User: The target is small ribosomal subunit protein eS24 from Hadesarchaea archaeon: MEIRVVERKENPLVGREEIRFEVLHPGEATPSRQAVRSQLASLLGAEEDLLVILRLRTHQGSSTTLGLAHLYRSPEILSKFAPKHLLQRGVKKEEGEKKEEKKEGGEKGGEG

The starting antibody Fv, with heavy (HC) and light (LC) chains each numbered sequentially, is: VH: EVQLVESGPSLVKPSQTLSLTCSVTGDSITSVSWNWIRKFPGNKLEFMGYISFRGHTKYKPSLKSRISITRDTSKNQYFLQLNSVTAEDTATYYCARRLRSNFYFSLAMEYWGQGTSVTVSS VL: DIQMTQTTSSLSASLGDGITISCRASQDIPNFLNWYQQKPDGTVKLLIYYANKLLSGVPSRFSGSGSGTDYSLTISNLEQEDIATYFCQQVQGYSRTFGGGTKLEIK

Here is the predicted structure of the unmutated complex.
Amino acid sequence: MEIRVVERKENPLVGREEIRFEVLHPGEATPSRQAVRSQLASLLGAEEDLLVILRLRTHQGSSTTLGLAHLYRSPEILSKFAPKHLLQRGVKKEEGEKKEEKKEGGEKGGEG
Amino acid sequence: EVQLVESGPSLVKPSQTLSLTCSVTGDSITSVSWNWIRKFPGNKLEFMGYISFRGHTKYKPSLKSRISITRDTSKNQYFLQLNSVTAEDTATYYCARRLRSNFYFSLAMEYWGQGTSVTVSS
Amino acid sequence: DIQMTQTTSSLSASLGDGITISCRASQDIPNFLNWYQQKPDGTVKLLIYYANKLLSGVPSRFSGSGSGTDYSLTISNLEQEDIATYFCQQVQGYSRTFGGGTKLEIK
Repeated sequence: MEIRVVERKENPLVGREEIRFEVLHPGEATPSRQAVRSQLASLLGAEEDLLVILRLRTHQGSSTTLGLAHLYRSPEILSKFAPKHLLQRGVKKEEGEKKEEKKEGGEKGGEG
Repeated sequence: EVQLVESGPSLVKPSQTLSLTCSVTGDSITSVSWNWIRKFPGNKLEFMGYISFRGHTKYKPSLKSRISITRDTSKNQYFLQLNSVTAEDTATYYCARRLRSNFYFSLAMEYWGQGTSVTVSS
Repeated sequence: DIQMTQTTSSLSASLGDGITISCRASQDIPNFLNWYQQKPDGTVKLLIYYANKLLSGVPSRFSGSGSGTDYSLTISNLEQEDIATYFCQQVQGYSRTFGGGTKLEIK
């Protein structure tokens, strides 16, 4: 898969960057939320845990997924402003990665 | 002032598990991310992995099958386990804290411990 | 993995001189590069992050430059305390590899 950053907008009042991006995955299934988060963090030179994927939307029959992410300046700001259900506390599945997210409240559940 | 101190055995036998502790004072280990780095004989540095402020870990791929980084937030300590060691794991091991900066794109390591020397030998 | 090359392993210079230490990446690393100083006693200090950002408390005679695959650390007006080994490190992705180091001696 390939990620393209479409727009980056800093929100200085909150201390976060708001990122619109595209995931190009021709001939592949829609990538997982965790795979997208890891690759986007690498592209941005950012710490993965300060990056929150808010939305991933793939149109039916499309090889392109549209995404919205927030990148926070610090753990304190992340804790204060990020949607709590996306910050799910718990045991990580692999080396500490948590299981599937929830979708109630207008966003797909936590991250995985 | 932030201080990091590595502790553990200075000698480990081949095939055993190396276990090290980083004790942190002057900051909370939940405040930022915390790293393990090692320096081989010949002065080559290697990033080994980190544990994030949320307790999530990332490892250098070549080490992933034998490395584990954990923490104890009540003791303000984090740990390295390296399984199945060989003589090639002989190195000075450092713990280090990520730079606390408002600049999003910095993953630099600002504070380092003094290092602890580990020899893997029969 | 992104490989980092410091082709000069050792430099010798006089007090008051300026020197430049080079670091090359095997692929583009858009300024995701740090510089560290390791003193002979083993103490490690961060000097430069994000290719050209000087850490607070580091003397202004240190500076970083470069982009893409080619980066440099410049030390002007060398002082005795600058005797050390200097390492670059890329932080693009999770491999976070270091260069091989450049040892600076004052003659």

Reply: All structures and binding effects here are inferred by computation, not observed in experiments.

User: What happens with HC serine 31 to aspartate and HC arginine 54 to methionine?

Reply: The pair is predicted to be neutral. Position 31 in CDR-H1 only grazes the target either way. In CDR-H2, Met54 packs against target Asp49 as the arginine does, but lacks its hydrogen bond to the Leu87 backbone. HC Arg100 also loses a salt bridge to target Glu76, so both links may be dispensable. The start remains the running best.

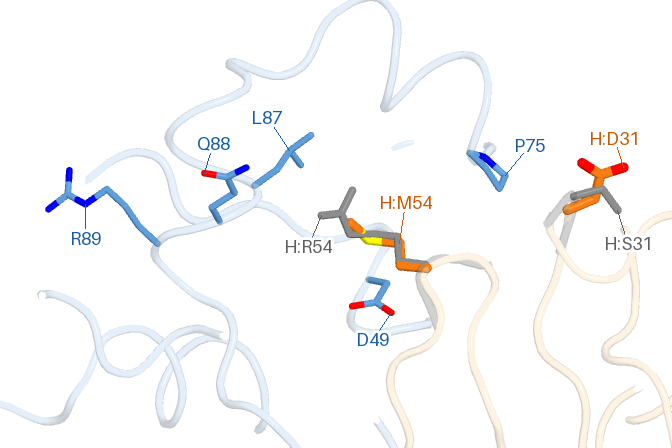
HC serine 31 to aspartate and arginine 54 to methionine near target Asp49, Pro75 and Leu87, with old side chains gray, new ones orange and target residues blue. The close-ups each come from a single predicted structure, whose polar contacts are dashed; the text goes by what most predictions agree on, which may be fewer bonds.

User: What about HC phenylalanine 53 to valine, tyrosine 104 to glutamine and phenylalanine 105 to tryptophan?

Reply: Predicted affinity falls sharply, and the mutant is set aside. In the running best, HC Phe53 rests against target Glu47, Asp49, Leu50, Pro75 and Leu78, while in CDR-H3, Tyr104 lies on Glu17 and Leu71 and Phe105 makes little contact. Valine may be too small to replace the Phe53 ring, but there is no reliable model of this complex, and no mutation can be singled out.

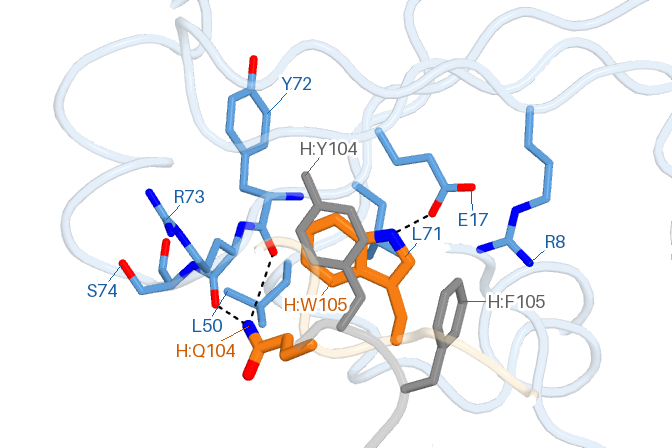
HC tyrosine 104 to glutamine and phenylalanine 105 to tryptophan, with target Arg8, Glu17 and Leu71 to Ser74.

User: And HC phenylalanine 53 to tyrosine with threonine 57 to asparagine?

Reply: This is predicted to impair binding, so the start stays. HC Thr57 merely brushes target Glu95, which makes the hydroxyl added to the well-packed ring at 53 the likelier cause. That is tentative, since this mutant cannot be placed on the target with confidence either.

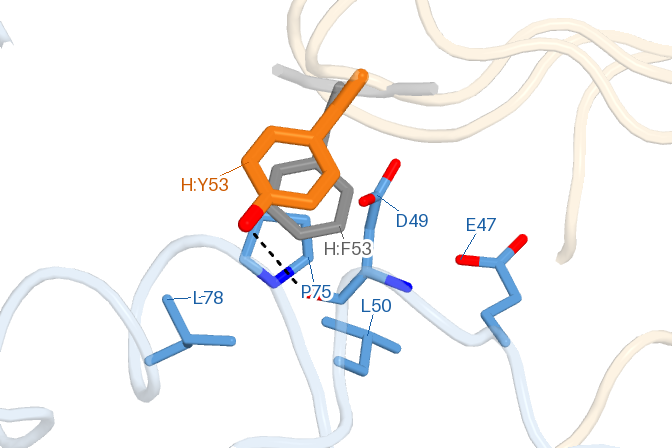
HC phenylalanine 53 to tyrosine, with target Glu47, Asp49, Leu50, Pro75 and Leu78.

User: How does HC arginine 98 to glutamine fare alongside phenylalanine 105 to glycine?

Reply: The modelled interface improves, and this mutant becomes the running best. At the base of CDR-H3, Gln98 replaces a salt bridge to target Glu47 with a hydrogen bond, while Gly105 sheds a ring that hardly meets the target. The antibody shifts: HC Tyr50 now packs against Glu47 and hydrogen-bonds to it, and HC Tyr104 leaves target Glu17. Neutral donors seem sufficient for Glu47, though either mutation could supply the gain.

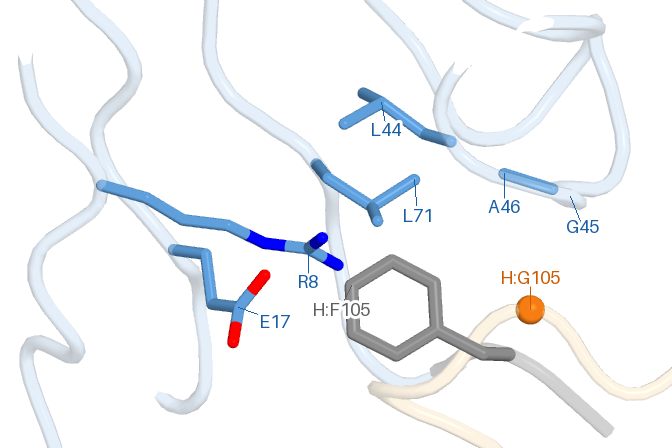
HC phenylalanine 105 to glycine, with target Leu44, Gly45, Ala46 and Leu71.

User: On that background, what does HC phenylalanine 53 to tyrosine do alone?

Reply: It is predicted to be strongly deleterious and is not kept. Tyr53 gains a hydrogen bond to the backbone of target Asp49 and still touches Leu50 and Pro75, but loses Leu78. This largely nonpolar patch between helices probably suits a plain ring, with the new bond failing to repay the lost packing.

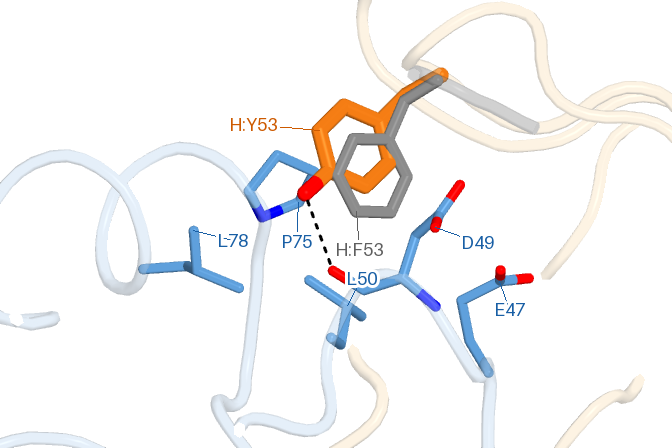
HC phenylalanine 53 to tyrosine among target Asp49, Leu50, Pro75 and Leu78.

User: What about its neighbor, HC serine 52 to asparagine?

Reply: Predicted affinity falls, leaving the running best unchanged. Ser52 both packs against and hydrogen-bonds to target Asp49. Asparagine keeps the bond and adds one to Glu47, but its packing moves to Glu47 and the antibody is displaced. HC Gln98 loses its bond to Glu47, HC Tyr50 its packing there, and HC Arg54 its packing on target Leu87. The site appears to favor the shorter side chain.

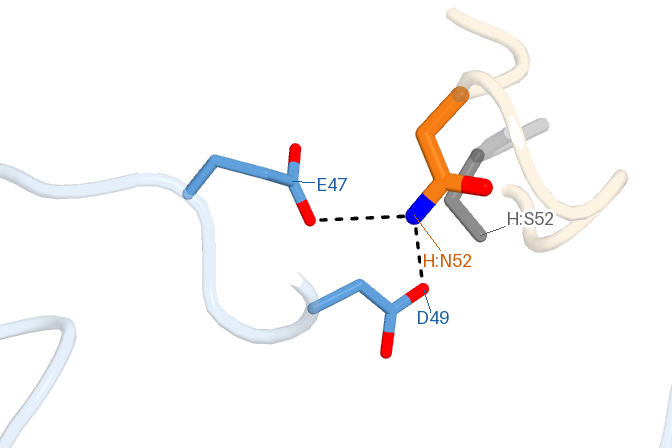
HC serine 52 to asparagine beside target Glu47 and Asp49.

User: What comes of HC leucine 107 to asparagine with LC phenylalanine 32 to leucine?

Reply: Together they are predicted to improve binding, and both are carried forward. HC Leu107 lies against Ala46 and Glu47 in a target loop, whereas asparagine hydrogen-bonds to the backbone of Gly45, a plausible match for an exposed peptide group. LC Leu32 in CDR-L1 keeps the ring's contacts with target Leu44 and Gly45. As the complex readjusts, HC Tyr104 reaches target Arg8, while HC Arg54 and Gln98 lose their bonds to Leu87 and Glu47. The two mutations' shares cannot be separated.

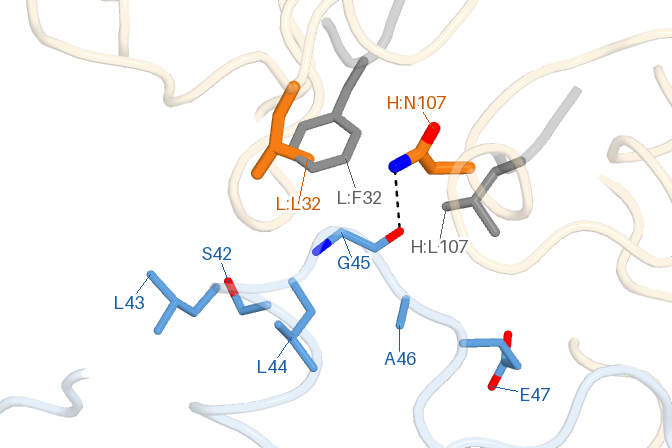
HC leucine 107 to asparagine and LC phenylalanine 32 to leucine along target Ser42 to Glu47.

User: How about HC glycine 105 to leucine?

Reply: The modelled interface deteriorates, so glycine stays. Neither residue makes lasting contact with the target, but the antibody moves, costing HC Tyr104 its packing on target Arg8 and HC Ser106 its bond to the Glu47 backbone. Leucine may disturb the loop while offering no packing in return.

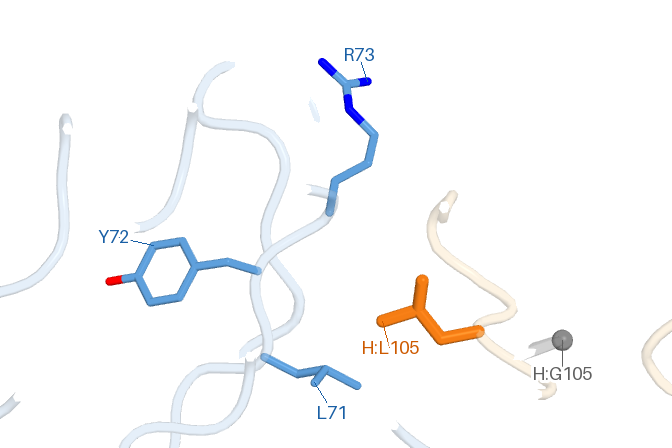
HC glycine 105 to leucine, with target Leu71, Tyr72 and Arg73.

User: And HC arginine 100 to tyrosine, asparagine 102 to glycine and glycine 105 to isoleucine?

Reply: Predicted affinity rises, making this the running best. Tyr100 trades a salt bridge with target Glu76 for a hydrogen bond to Glu47 and packing against Glu47, Leu50, Ser74 and Pro75, using both hydroxyl and ring. Ile105 reaches target Ala46 and Leu71, while position 102 still only skims Arg73. In the shifted complex, HC Arg54 regains its Leu87 bond, HC Tyr50 loses its Glu47 bond, and HC Phe103 leaves Glu17 and Leu71. The added packing plausibly drives the gain, though no mutation is isolated.

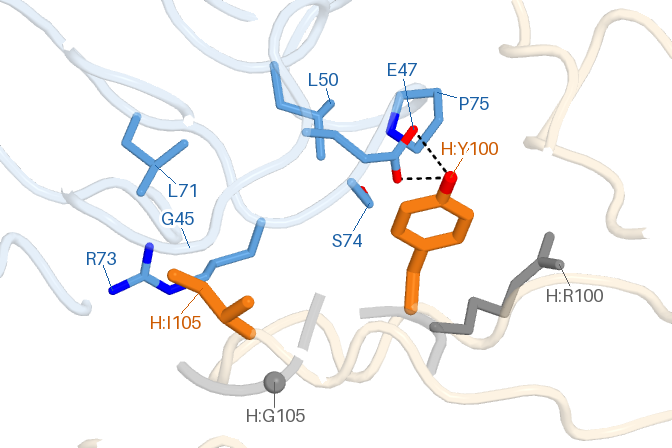
HC arginine 100 to tyrosine and glycine 105 to isoleucine, with target Glu47, Leu50, Leu71, Ser74 and Pro75.

User: What does HC serine 33 to glycine do?

Reply: The modelled interface deteriorates badly, and serine is retained. Its hydroxyl in CDR-H1 hydrogen-bonds to target Glu47, which glycine cannot reproduce. The antibody slides, with HC Tyr100 losing its packing on Glu47 and HC Lys58 on Glu48, although HC Ile105 and Asn107 pick up contacts. This small donor seems to anchor the surrounding arrangement.

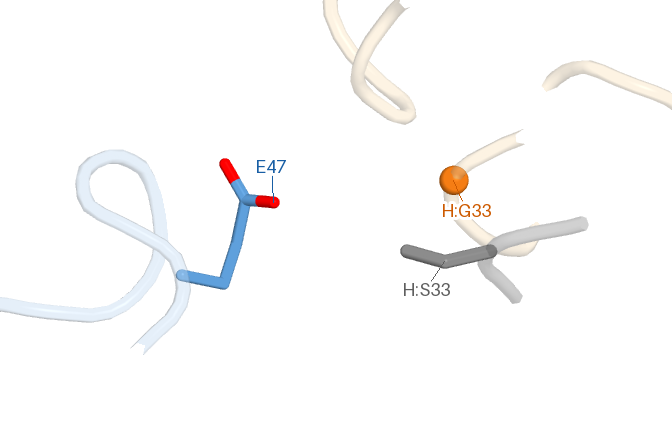
HC serine 33 to glycine beside target Glu47.

User: What about HC serine 52 to leucine with phenylalanine 103 to leucine?

Reply: A large drop in affinity is predicted, and neither is kept. Leu52 packs against target Glu47 but cannot hydrogen-bond to Asp49, and HC His56 and Lys58 lose packing on Asp49 and Glu48. Leu103 extends its contact from target Pro12 to Glu10 and Gly15. Given the asparagine result, position 52 is the likelier culprit.

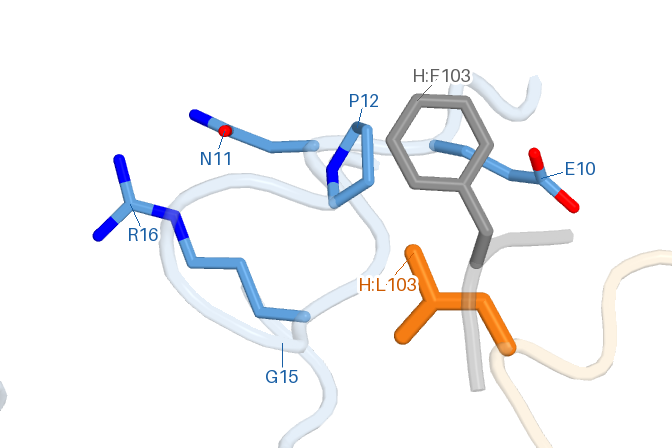
HC phenylalanine 103 to leucine near target Glu10, Pro12 and Gly15, with the old binder overlaid on the new pose.

User: How does HC tyrosine 104 to proline fare?

Reply: It is predicted to be beneficial and joins the running best. By now Tyr104 has no stable target contact, and proline only brushes Arg8 and Glu17. However, the HC Ile105 backbone gains hydrogen bonds to both of these strand residues, and HC Phe103 packs against Glu17, although HC Lys58 loses packing on Glu48. Proline probably holds the loop in a shape that presents its neighbors well.

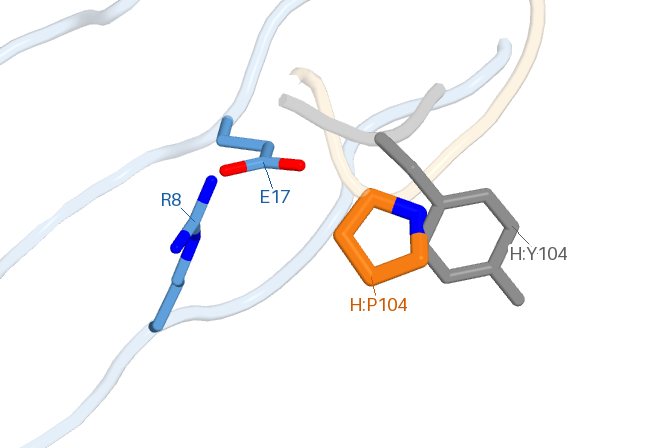
HC tyrosine 104 to proline near target Arg8 and Glu17, with the old binder overlaid on the new pose.

User: And HC phenylalanine 103 to arginine, HC asparagine 107 to tyrosine and LC glutamine 92 to leucine?

Reply: The combination is predicted to be deleterious and is dropped. Phe103 covers target Glu10, Pro12 and Gly15 to Glu17; arginine exchanges that for a salt bridge to Glu10 and sits near the like charge of Arg73. Tyr107 bonds to the Glu47 backbone but loses the bonds to Gly45, and LC position 92 stays peripheral. HC Ile105 also loses both backbone bonds. New contacts from HC Tyr50 and Gly102 apparently do not compensate, though the blame cannot be divided.

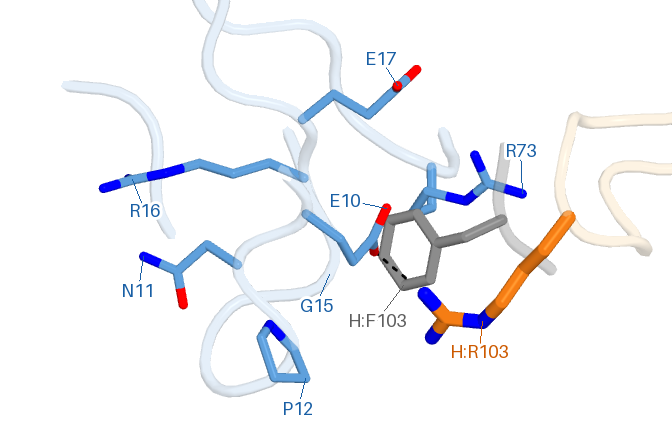
HC phenylalanine 103 to arginine, with target Glu10, Pro12, Glu17 and Arg73.

User: What about HC asparagine 107 to threonine?

Reply: Predicted affinity is about the same, so asparagine stays. Threonine preserves the hydrogen bonds to the target Gly45 backbone, while giving up the Glu47 bond and the packing on Gly45 and Ala46. The Gly45 bonds may therefore matter most.

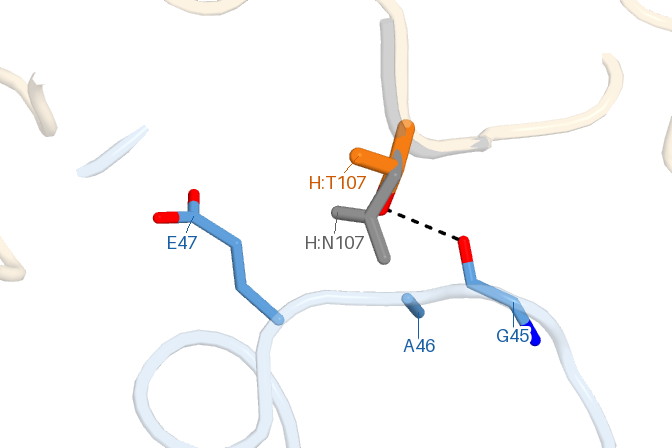
HC asparagine 107 to threonine beside target Gly45, Ala46 and Glu47.

User: Which design is best overall?

Reply: The one carrying HC Gln98, Tyr100, Gly102, Pro104, Ile105 and Asn107 with LC Leu32. It is predicted to bind far better than the start, with a confidently modelled interface: VH: EVQLVESGPSLVKPSQTLSLTCSVTGDSITSVSWNWIRKFPGNKLEFMGYISFRGHTKYKPSLKSRISITRDTSKNQYFLQLNSVTAEDTATYYCARQLYSGFPISNAMEYWGQGTSVTVSS VL: DIQMTQTTSSLSASLGDGITISCRASQDIPNLLNWYQQKPDGTVKLLIYYANKLLSGVPSRFSGSGSGTDYSLTISNLEQEDIATYFCQQVQGYSRTFGGGTKLEIK

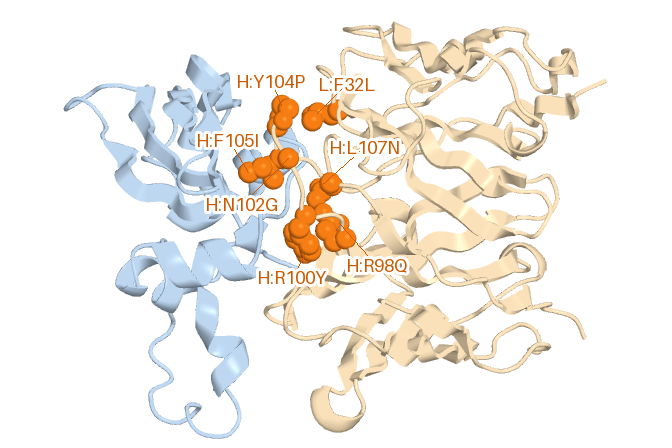
The whole final complex, with the target pale blue, the binder pale orange and side chains that differ from the start as orange spheres.

User: What does this target want from a binder?

Reply: The predictions favor hydrogen-bond donors around its acidic stretch: HC Ser33 and Tyr100 for Glu47, and HC Ser52 and His56 for Asp49, with HC Lys58 pairing with Glu48. They favor a plain aromatic ring at HC 53 against target Leu50, Pro75 and Leu78, and a compact polar residue at HC 107 for the Gly45 backbone, near where LC Leu32 covers Leu44. Against the target's strands, they favor HC Pro104 between the hydrophobic Phe103 and Ile105.

They disfavor removing the hydroxyl at HC 33, enlarging HC 52 and adding a hydroxyl at HC 53. An extra hydrogen bond or salt bridge is not expected to help much if it disrupts the neighboring contacts.